The binder covers a patch of helices and loops on a DNA methyltransferase from the TACK group. Leucines and prolines make much of this surface greasy, with asparagines and a few charged side chains alongside. The sequence shown may be just one domain of the enzyme.

Target sequence: MEEVKEKVVEALRSVIDPELRINLVDAGIIRDVEVKNGIVKIRISFTTPFCPLANLLILNIRNAVKKVEGVKSVDIEVIF

Starting design, an 83-residue minibinder: SMPAERMLQMVRNHIREIRREVRGGGGDLERFRLILELILNVLRGLLADDDDEEDWDPDEMRFLIREAEAALREVERAIAAQQ

This is the structural model for those sequences.
């Protein structure tokens, strides 16, 4: 569980926000990561309320996290 | 979530806009490169996954990958020309 969470966070560090040119973890976009029984829940917050790339970033997050060993499903929640 | 058709249309619009800006001699070239790489990562991931979340048109995705690759080459050439 803890090992899977660490690998998920590292996968998120590989995702760059093109506007900020910083990975999502260092940019503060990733607010919370929970892992339970292979179910990953990720809460994210964008720096602006109408990010034109938000949907692409969400898809890229899902693709990157799904590849992590031990992950069965990914649930992404956008918070404001 | 956004329907697959509308998402692919948004991707097409982003690529078209980037190509227009680069051909006009303007724009933030490094930002364009990162956006195109994001687009390519997403589309290639969707094709490889072949998942059932949405009805992604594989022919349209392959077309958009080729368009994004062409746009990326234009951006990279423009970056090289600044050096």
């Amino acid at each position: 569980m803890e090992e899977v969470k660490e690998k998920v966070v590292e996968a998120l560090r590989s995702v760059i926000d093109p506007e900020l040119r910083i990975n999502l973890v260092d940019a503060g976009i990733i607010r919370d990561v929970e892992v339970k029984n292979g179910i990953v829940k990720i809460r994210i917050s964008f720096t602006t309320p109408f990010c034109p790339l938000a949907n692409l970033l969400i898809l890229n997050i899902r693709n990157a996290v799904k590849k992590v060993e031990g992950v069965k499903s990914v649930d992404i929640e956008v918070i404001f | 979530s956004m329907p697959a058709e509308r998402m692919l249309q948004m991707v097409r619009n982003h690529i078209r806009e980037i190509r227009r800006e680069v051909r006009g001699g303007g724009g933030d070239l490094e930002r364009f490169r990162l956006i195109l790489e994001l687009i390519l990562n997403v589309l290639r991931g969707l094709l490889a996954d072949d998942d059932d979340e949405e009805d992604w048109d594989p022919d349209e995705m392959r077309f958009l990958i080729r368009e994004a690759e062409a746009a990326l080459r234009e951006v990279e050439r423009a970056i090289a020309a600044q050096q």

All structures and binding effects here are model predictions, and experiments might show something different.

At the start, the binder's second helix lays Leu34, Ile35, Leu38 and Val42 across the target, from Pro18 to Leu56, Leu59 and Asn60. Its first helix contributes Met7 and His14, and a loop adds Trp56. Salt bridges join binder Asp28 to target Arg21, binder Arg31 to target Glu19, and binder Asp49 and Asp51 to target Lys66. Every edit is to the binder, and each design is built from and compared with the baseline, the best design so far.

Design 1. What does p.Asn13Gly do in the first helix?

Prediction: The edit is predicted to be harmless. Neither asparagine nor glycine keeps up a contact with the target here. Glycine often weakens helices, but no cost is evident, and the baseline stays.

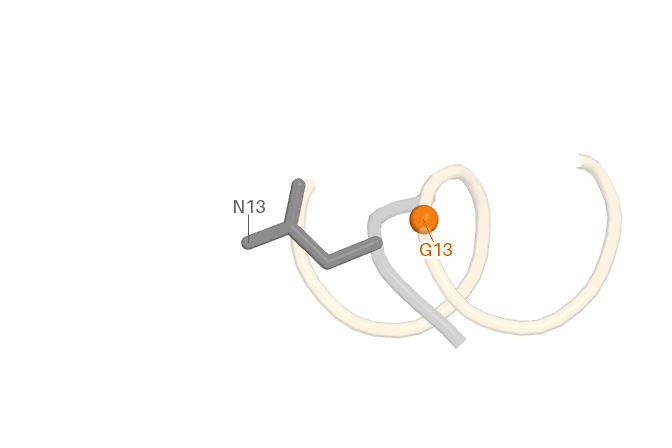
The p.Asn13Gly site, with old in gray and new in orange; target residues, blue in close-ups, are too distant to appear. Each close-up shows one of several predicted models, with close polar atoms joined by dashes; only those that persist from model to model count as bonds in the text.

Design 2. How does p.Asp28Gly + p.Arg31Lys + p.Ile39Val fare?

Prediction: It ranks far lower. Glycine removes the loop's salt bridge to target Arg21. Lysine keeps the bridge to target Glu19 but loses arginine's packing against it, while position 39 still only grazes target Leu56. A weaker hold on the charged target loop is a plausible cause, though no edit is isolated.

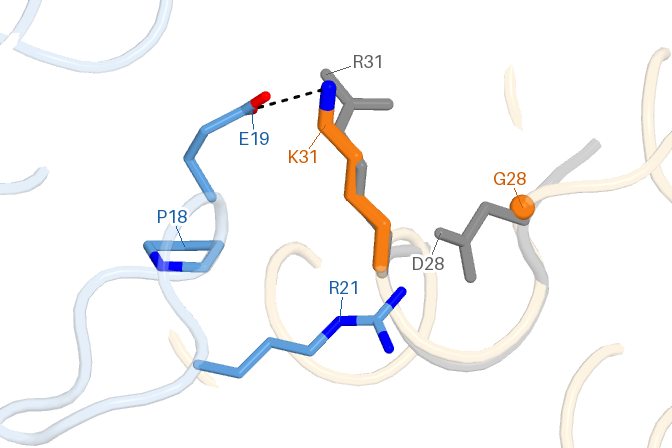
Edits p.Arg31Lys and p.Asp28Gly beside target Pro18, Glu19 and Arg21.

Design 3. What follows from p.Met10Leu + p.Ile35Val + p.Trp56Tyr?

Prediction: Binding is predicted to change little, so the baseline stands. Valine, like isoleucine, rests against target Pro18 and Leu53. Position 10 loses a faint contact with target Pro52, and tyrosine only brushes target Leu59, where tryptophan sits firmly. Together these losses seem tolerable.

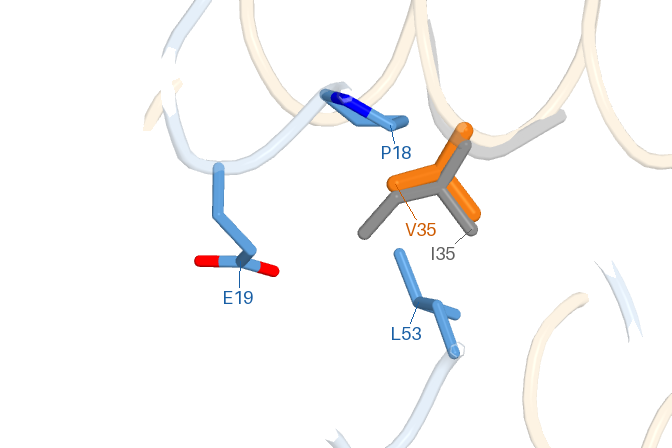
Edit p.Ile35Val with target Pro18, Glu19 and Leu53.

Design 4. Where does p.Val11Glu + p.Val42Glu + p.Glu53Ala rank?

Prediction: It ranks much lower. Binder Glu42 still lies against target Leu56 and Leu59 but loses valine's packing with Asn60. Binder Glu11 skims target Leu56, and binder position 53 has no steady partner either way. Binder Met7 and Trp56 also lose their packing with target Leu56 and Leu59, respectively. Placing charges beside leucines probably costs hydration without compensation, though the glutamates cannot be judged separately.

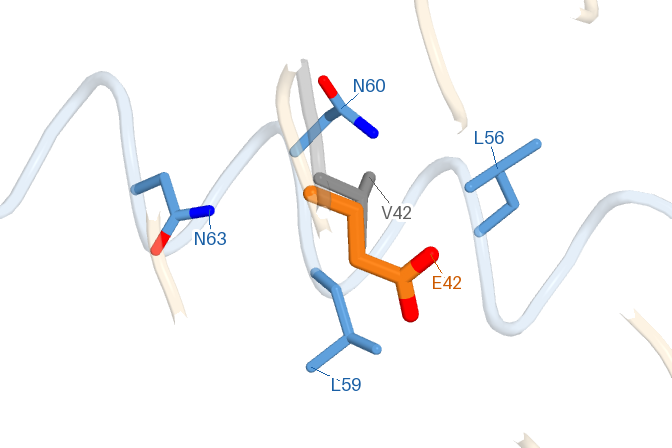
Edit p.Val42Glu among target Leu56, Leu59, Asn60 and Asn63.

Design 5. What is the effect of p.Glu53His?

Prediction: The design is predicted to bind about as well, and is not adopted. This binder loop position has no lasting target contact with either side chain, which may explain the indifference.

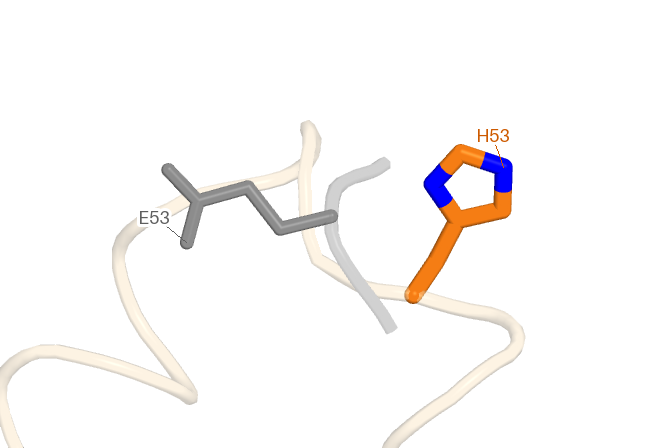
Edit p.Glu53His, with the old binder overlaid on the new pose and no target residue near enough to draw.

Design 6. What happens with p.Asp28Glu + p.Ile35Met + p.Asp49Ser?

Prediction: These edits are predicted to impair binding severely. Glutamate keeps the charge at 28 but not the salt bridge to target Arg21, and serine gives up a bridge to target Lys66. Methionine meets target Pro18 but no longer Leu53. Any of these losses could contribute.

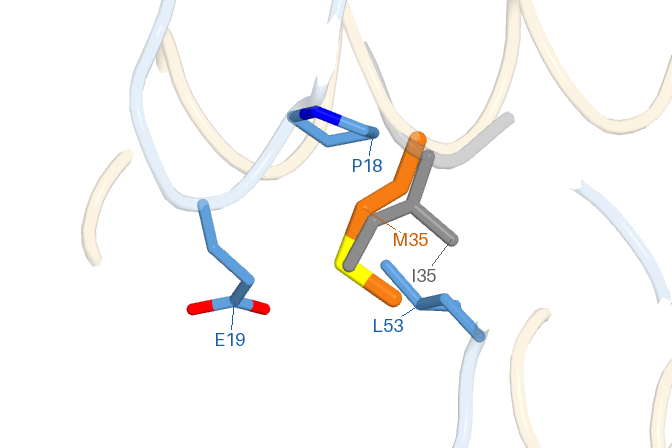
Edit p.Ile35Met near target Pro18, Glu19 and Leu53.

Design 7. How does the second helix take p.Ile39Tyr?

Prediction: The edit is predicted to be very harmful. Tyrosine turns a glancing contact with target Leu56 into close packing, and binder Val11 joins in, but binder Leu38 loses its hold on target Pro18. The bulky ring may shift the helix, gaining a local contact at the expense of the wider fit.

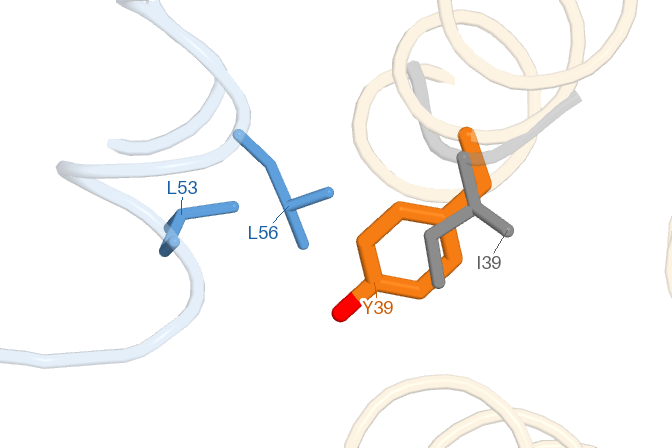
Edit p.Ile39Tyr with target Leu53 and Leu56.

Design 8. What comes of p.Asn41Gln in the same helix?

Prediction: It is predicted to improve binding, and the design becomes the baseline. Asparagine scarcely reaches target Asn60 and Asn63, whereas glutamine hydrogen-bonds to Asn60. The extra methylene probably brings the same amide group within bonding distance.

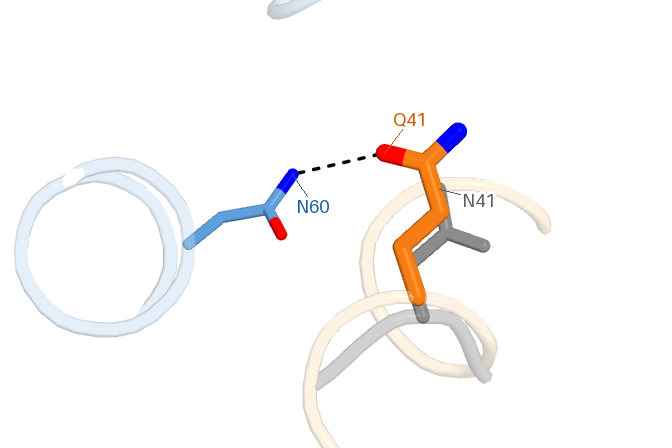
Edit p.Asn41Gln beside target Asn60.

Design 9. How does p.Val42Thr compare?

Prediction: This design is predicted to bind worse. Threonine keeps valine's contacts with target Leu56 and Leu59 and the backbone hydrogen bond to target Asn63, but trades packing against target Asn60 for a hydrogen bond. That bond may not repay the cost of burying a hydroxyl next to leucines.

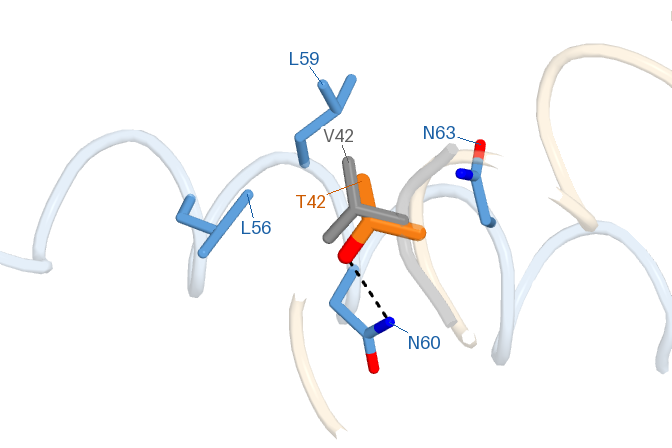
Edit p.Val42Thr with target Leu56, Leu59, Asn60 and Asn63.

Design 10. What does p.Leu38Met do in the middle of the interface?

Prediction: It is predicted to destabilize the complex. Leucine nestles among target Pro18, Leu56, Leu57 and Asn60, and methionine reaches all of these plus Leu53. The contacts alone do not explain the drop; perhaps the more flexible side chain costs more to fix in place.

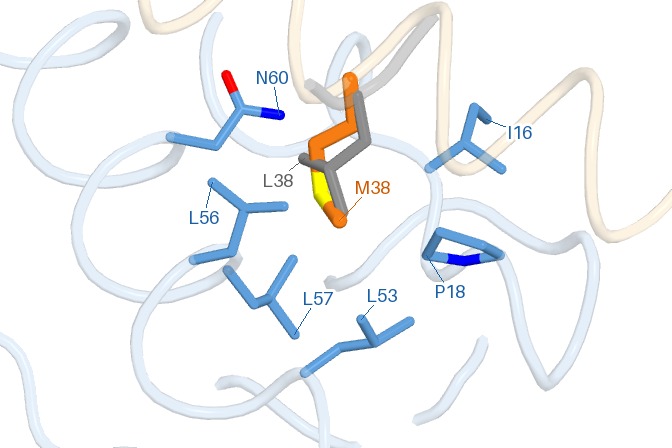
Edit p.Leu38Met amid target Ile16, Pro18, Leu53, Leu56, Leu57 and Asn60.

Design 11. How does p.His14Phe + p.Val42Ala + p.Gly45Ala fare?

Prediction: It ranks higher, and all three edits enter the baseline. Phenylalanine settles against target Leu53, which histidine only brushes in the previous baseline. Binder Ala45 rests on target Asn63, which glycine hardly reaches. Binder Ala42 keeps target Leu59 but gives up packing with Leu56 and Asn60, and its backbone hydrogen bond moves from target Asn63 to Asn60.

Nearby, the backbone of binder Leu38 gains a hydrogen bond to target Asn60. Binder Gln41 now lies against that asparagine and bonds instead to the backbone of target Ser14, while binder Met7 loses target Leu56. A smaller residue at 42 may let the helix seat more closely, and alanine favors a helix more than glycine does, but no single edit can take the credit.

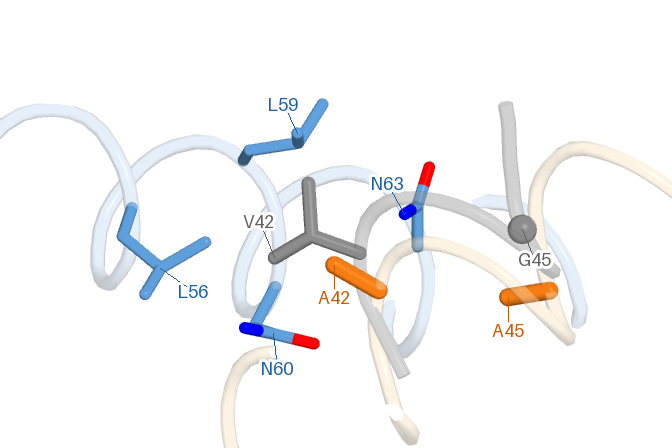
Edits p.Val42Ala and p.Gly45Ala facing target Leu56, Leu59, Asn60 and Asn63.

Design 12. What follows from p.Arg6Gln + p.Arg16Asp + p.Ile35Val?

Prediction: The set is predicted to be harmless, but is not carried forward. First-helix positions 6 and 16 have no stable target contact before or after, and valine again preserves the packing with target Pro18 and Leu53.

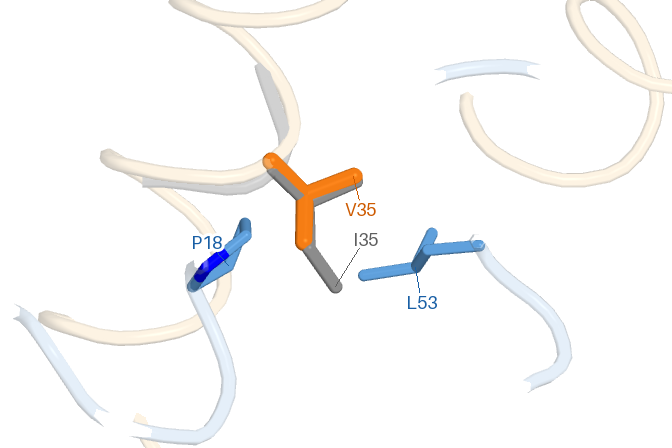
Edit p.Ile35Val next to target Pro18 and Leu53.

Design 13. What is the effect of p.Ile39Phe + p.Ala42Thr + p.Asp51Tyr?

Prediction: The design is predicted to bind far worse. Phenylalanine adds packing with target Leu53 and Leu56, and tyrosine drops a marginal contact with target Lys66. Threonine hydrogen-bonds to target Asn60, but the backbone bonds to it from binder positions 38 and 42 disappear, and binder Leu46 leaves target Leu59. Designs 7 and 9 cast suspicion on both the ring and the threonine.

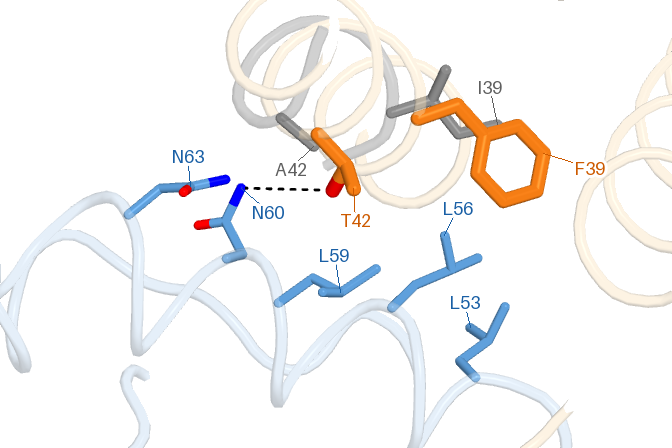
Edits p.Ala42Thr and p.Ile39Phe with target Leu53, Leu56, Leu59, Asn60 and Asn63.

Design 14. Where does the loop edit p.Asp51Glu rank?

Prediction: It ranks about level with the baseline, which stays. Aspartate by now makes only a faint contact with target Lys66, so glutamate, with no steady partner, seems to forfeit little.

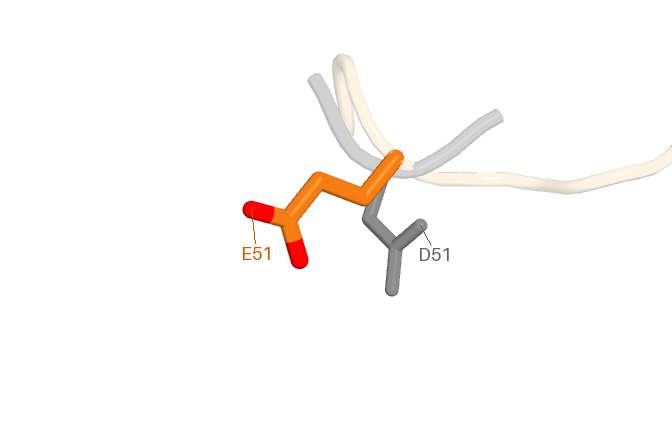
Edit p.Asp51Glu, with no target residue close enough to show.

Design 15. What does p.Ile18Ala do in the first helix?

Prediction: It is predicted to destabilize the complex greatly. Neither residue has a steady target contact, yet binder Phe14 loses target Leu53, and binder Gln41 loses its bond to target Ser14 and its packing with Asn60. Binder Met10 gains target Pro52. The isoleucine probably supports the binder's own fold, positioning residues that do meet the target.

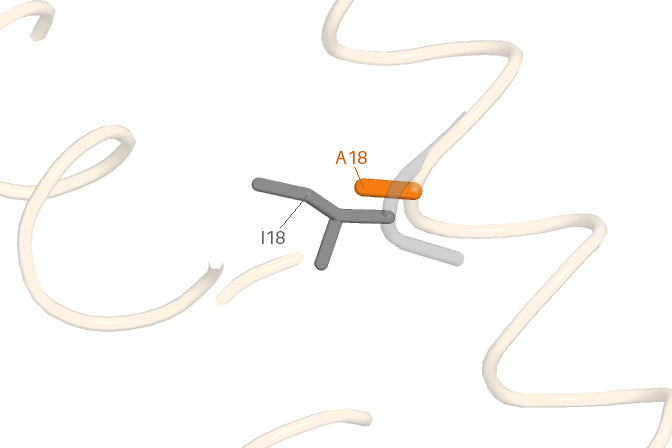
Edit p.Ile18Ala, with no target residue within drawing range.

Design 16. What happens with p.Asp28Ser + p.Ile35Val + p.Ala42Gln?

Prediction: The design ranks far lower. Its placement on the target is too uncertain for new contacts to be read. Serine lacks the charge that pairs with target Arg21, and glutamine may crowd the space alanine occupies by target Leu59 and Asn60. Valine at 35, tolerated earlier, is a less likely cause.

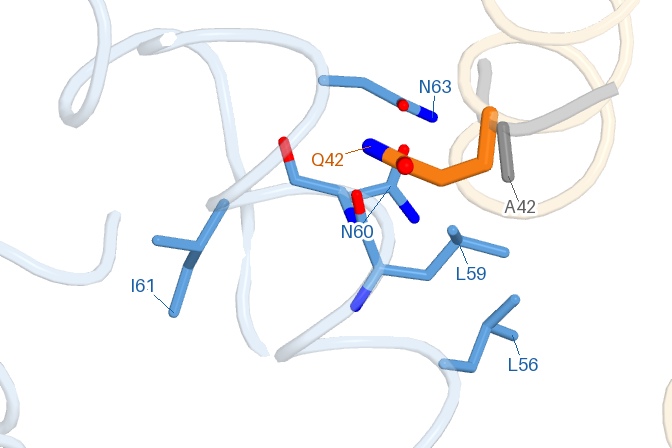
Edit p.Ala42Gln overlaid on the baseline's pose, with target Leu56, Leu59, Asn60, Ile61 and Asn63.

Design 17. How does the second helix take p.Leu46Ala?

Prediction: The edit is predicted to impair binding sharply. Leucine lies against target Leu59 and alanine does not, and binder Gln41 also loses its bond to target Ser14. This position appears to need a nonpolar side chain with enough reach.

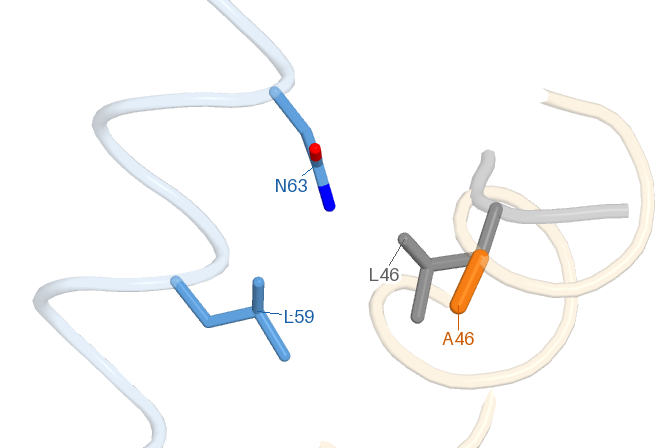
Edit p.Leu46Ala near target Leu59 and Asn63.

Design 18. What comes of p.Phe14Leu + p.Ile35Val + p.Ala42Val?

Prediction: The combination is predicted to be very harmful. Leucine only grazes target Leu53, where phenylalanine fits closely, while position 35 keeps its partners. Valine at 42 adds packing with target Asn60, but the backbone bonds from binder positions 38 and 42 vanish, and binder Gln41 switches its bond from target Ser14 back to Asn60. Undoing much of the arrangement from design 11 is a likely cause, with the shares of positions 14 and 42 unresolved.

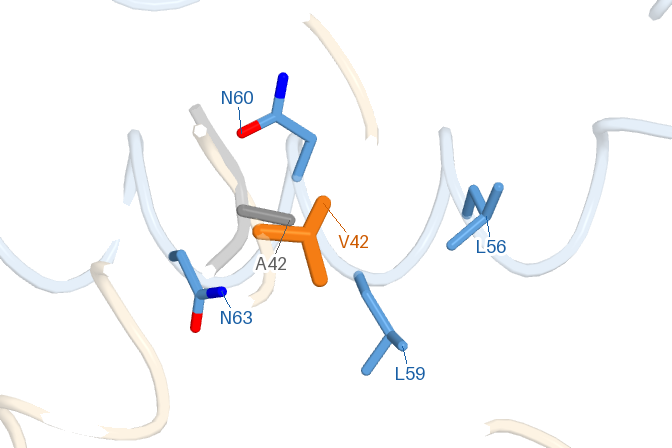
Edit p.Ala42Val among target Leu56, Leu59, Asn60 and Asn63.

Design 19. How does p.Leu46Ile compare?

Prediction: It is predicted to bind worse. Both isomers rest against target Leu59, so the contacts offer no explanation. Isoleucine branches nearer the backbone, which may suit this helix less well.

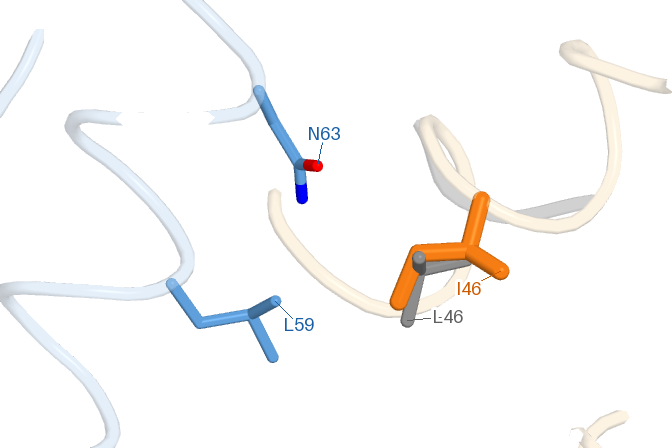
Edit p.Leu46Ile beside target Leu59 and Asn63.

The best overall is design 11, which carries p.His14Phe + p.Asn41Gln + p.Val42Ala + p.Gly45Ala. It is predicted to bind far better than the starting design, and its interface is modelled with confidence.

Final sequence: SMPAERMLQMVRNFIREIRREVRGGGGDLERFRLILELILQALRALLADDDDEEDWDPDEMRFLIREAEAALREVERAIAAQQ

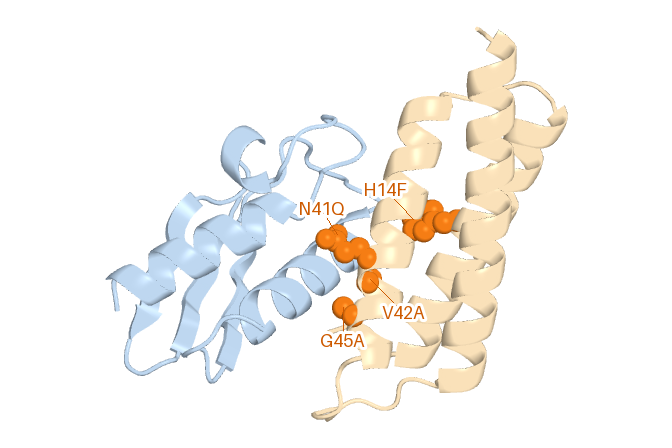
The whole final complex, with the target pale blue, the binder pale orange and side chains that differ from the start as orange spheres.

Against this target, the predictions favor a closely seated helix with a nonpolar center. Binder Leu38 fits among target Pro18, Leu56, Leu57 and Asn60, flanked by binder Leu34 and either isoleucine or valine at 35. Phenylalanine at 14 covers target Leu53, leucine at 46 meets target Leu59, and alanines at 42 and 45 face the target helix around Asn60 and Asn63. The favored polar contacts come from glutamine at 41, which can reach target Ser14 or Asn60, and from binder Asp28, Arg31 and Asp49, which pair with target Arg21, Glu19 and Lys66, although these salt bridges are only tested in combinations.

The predictions disfavor an aromatic ring at binder position 39, a polar or bulky side chain at 42, methionine at 38, and alanine or isoleucine at 46. They also favor keeping binder Ile18, despite its lack of target contact, and they warn against assuming that an added contact means a better fit.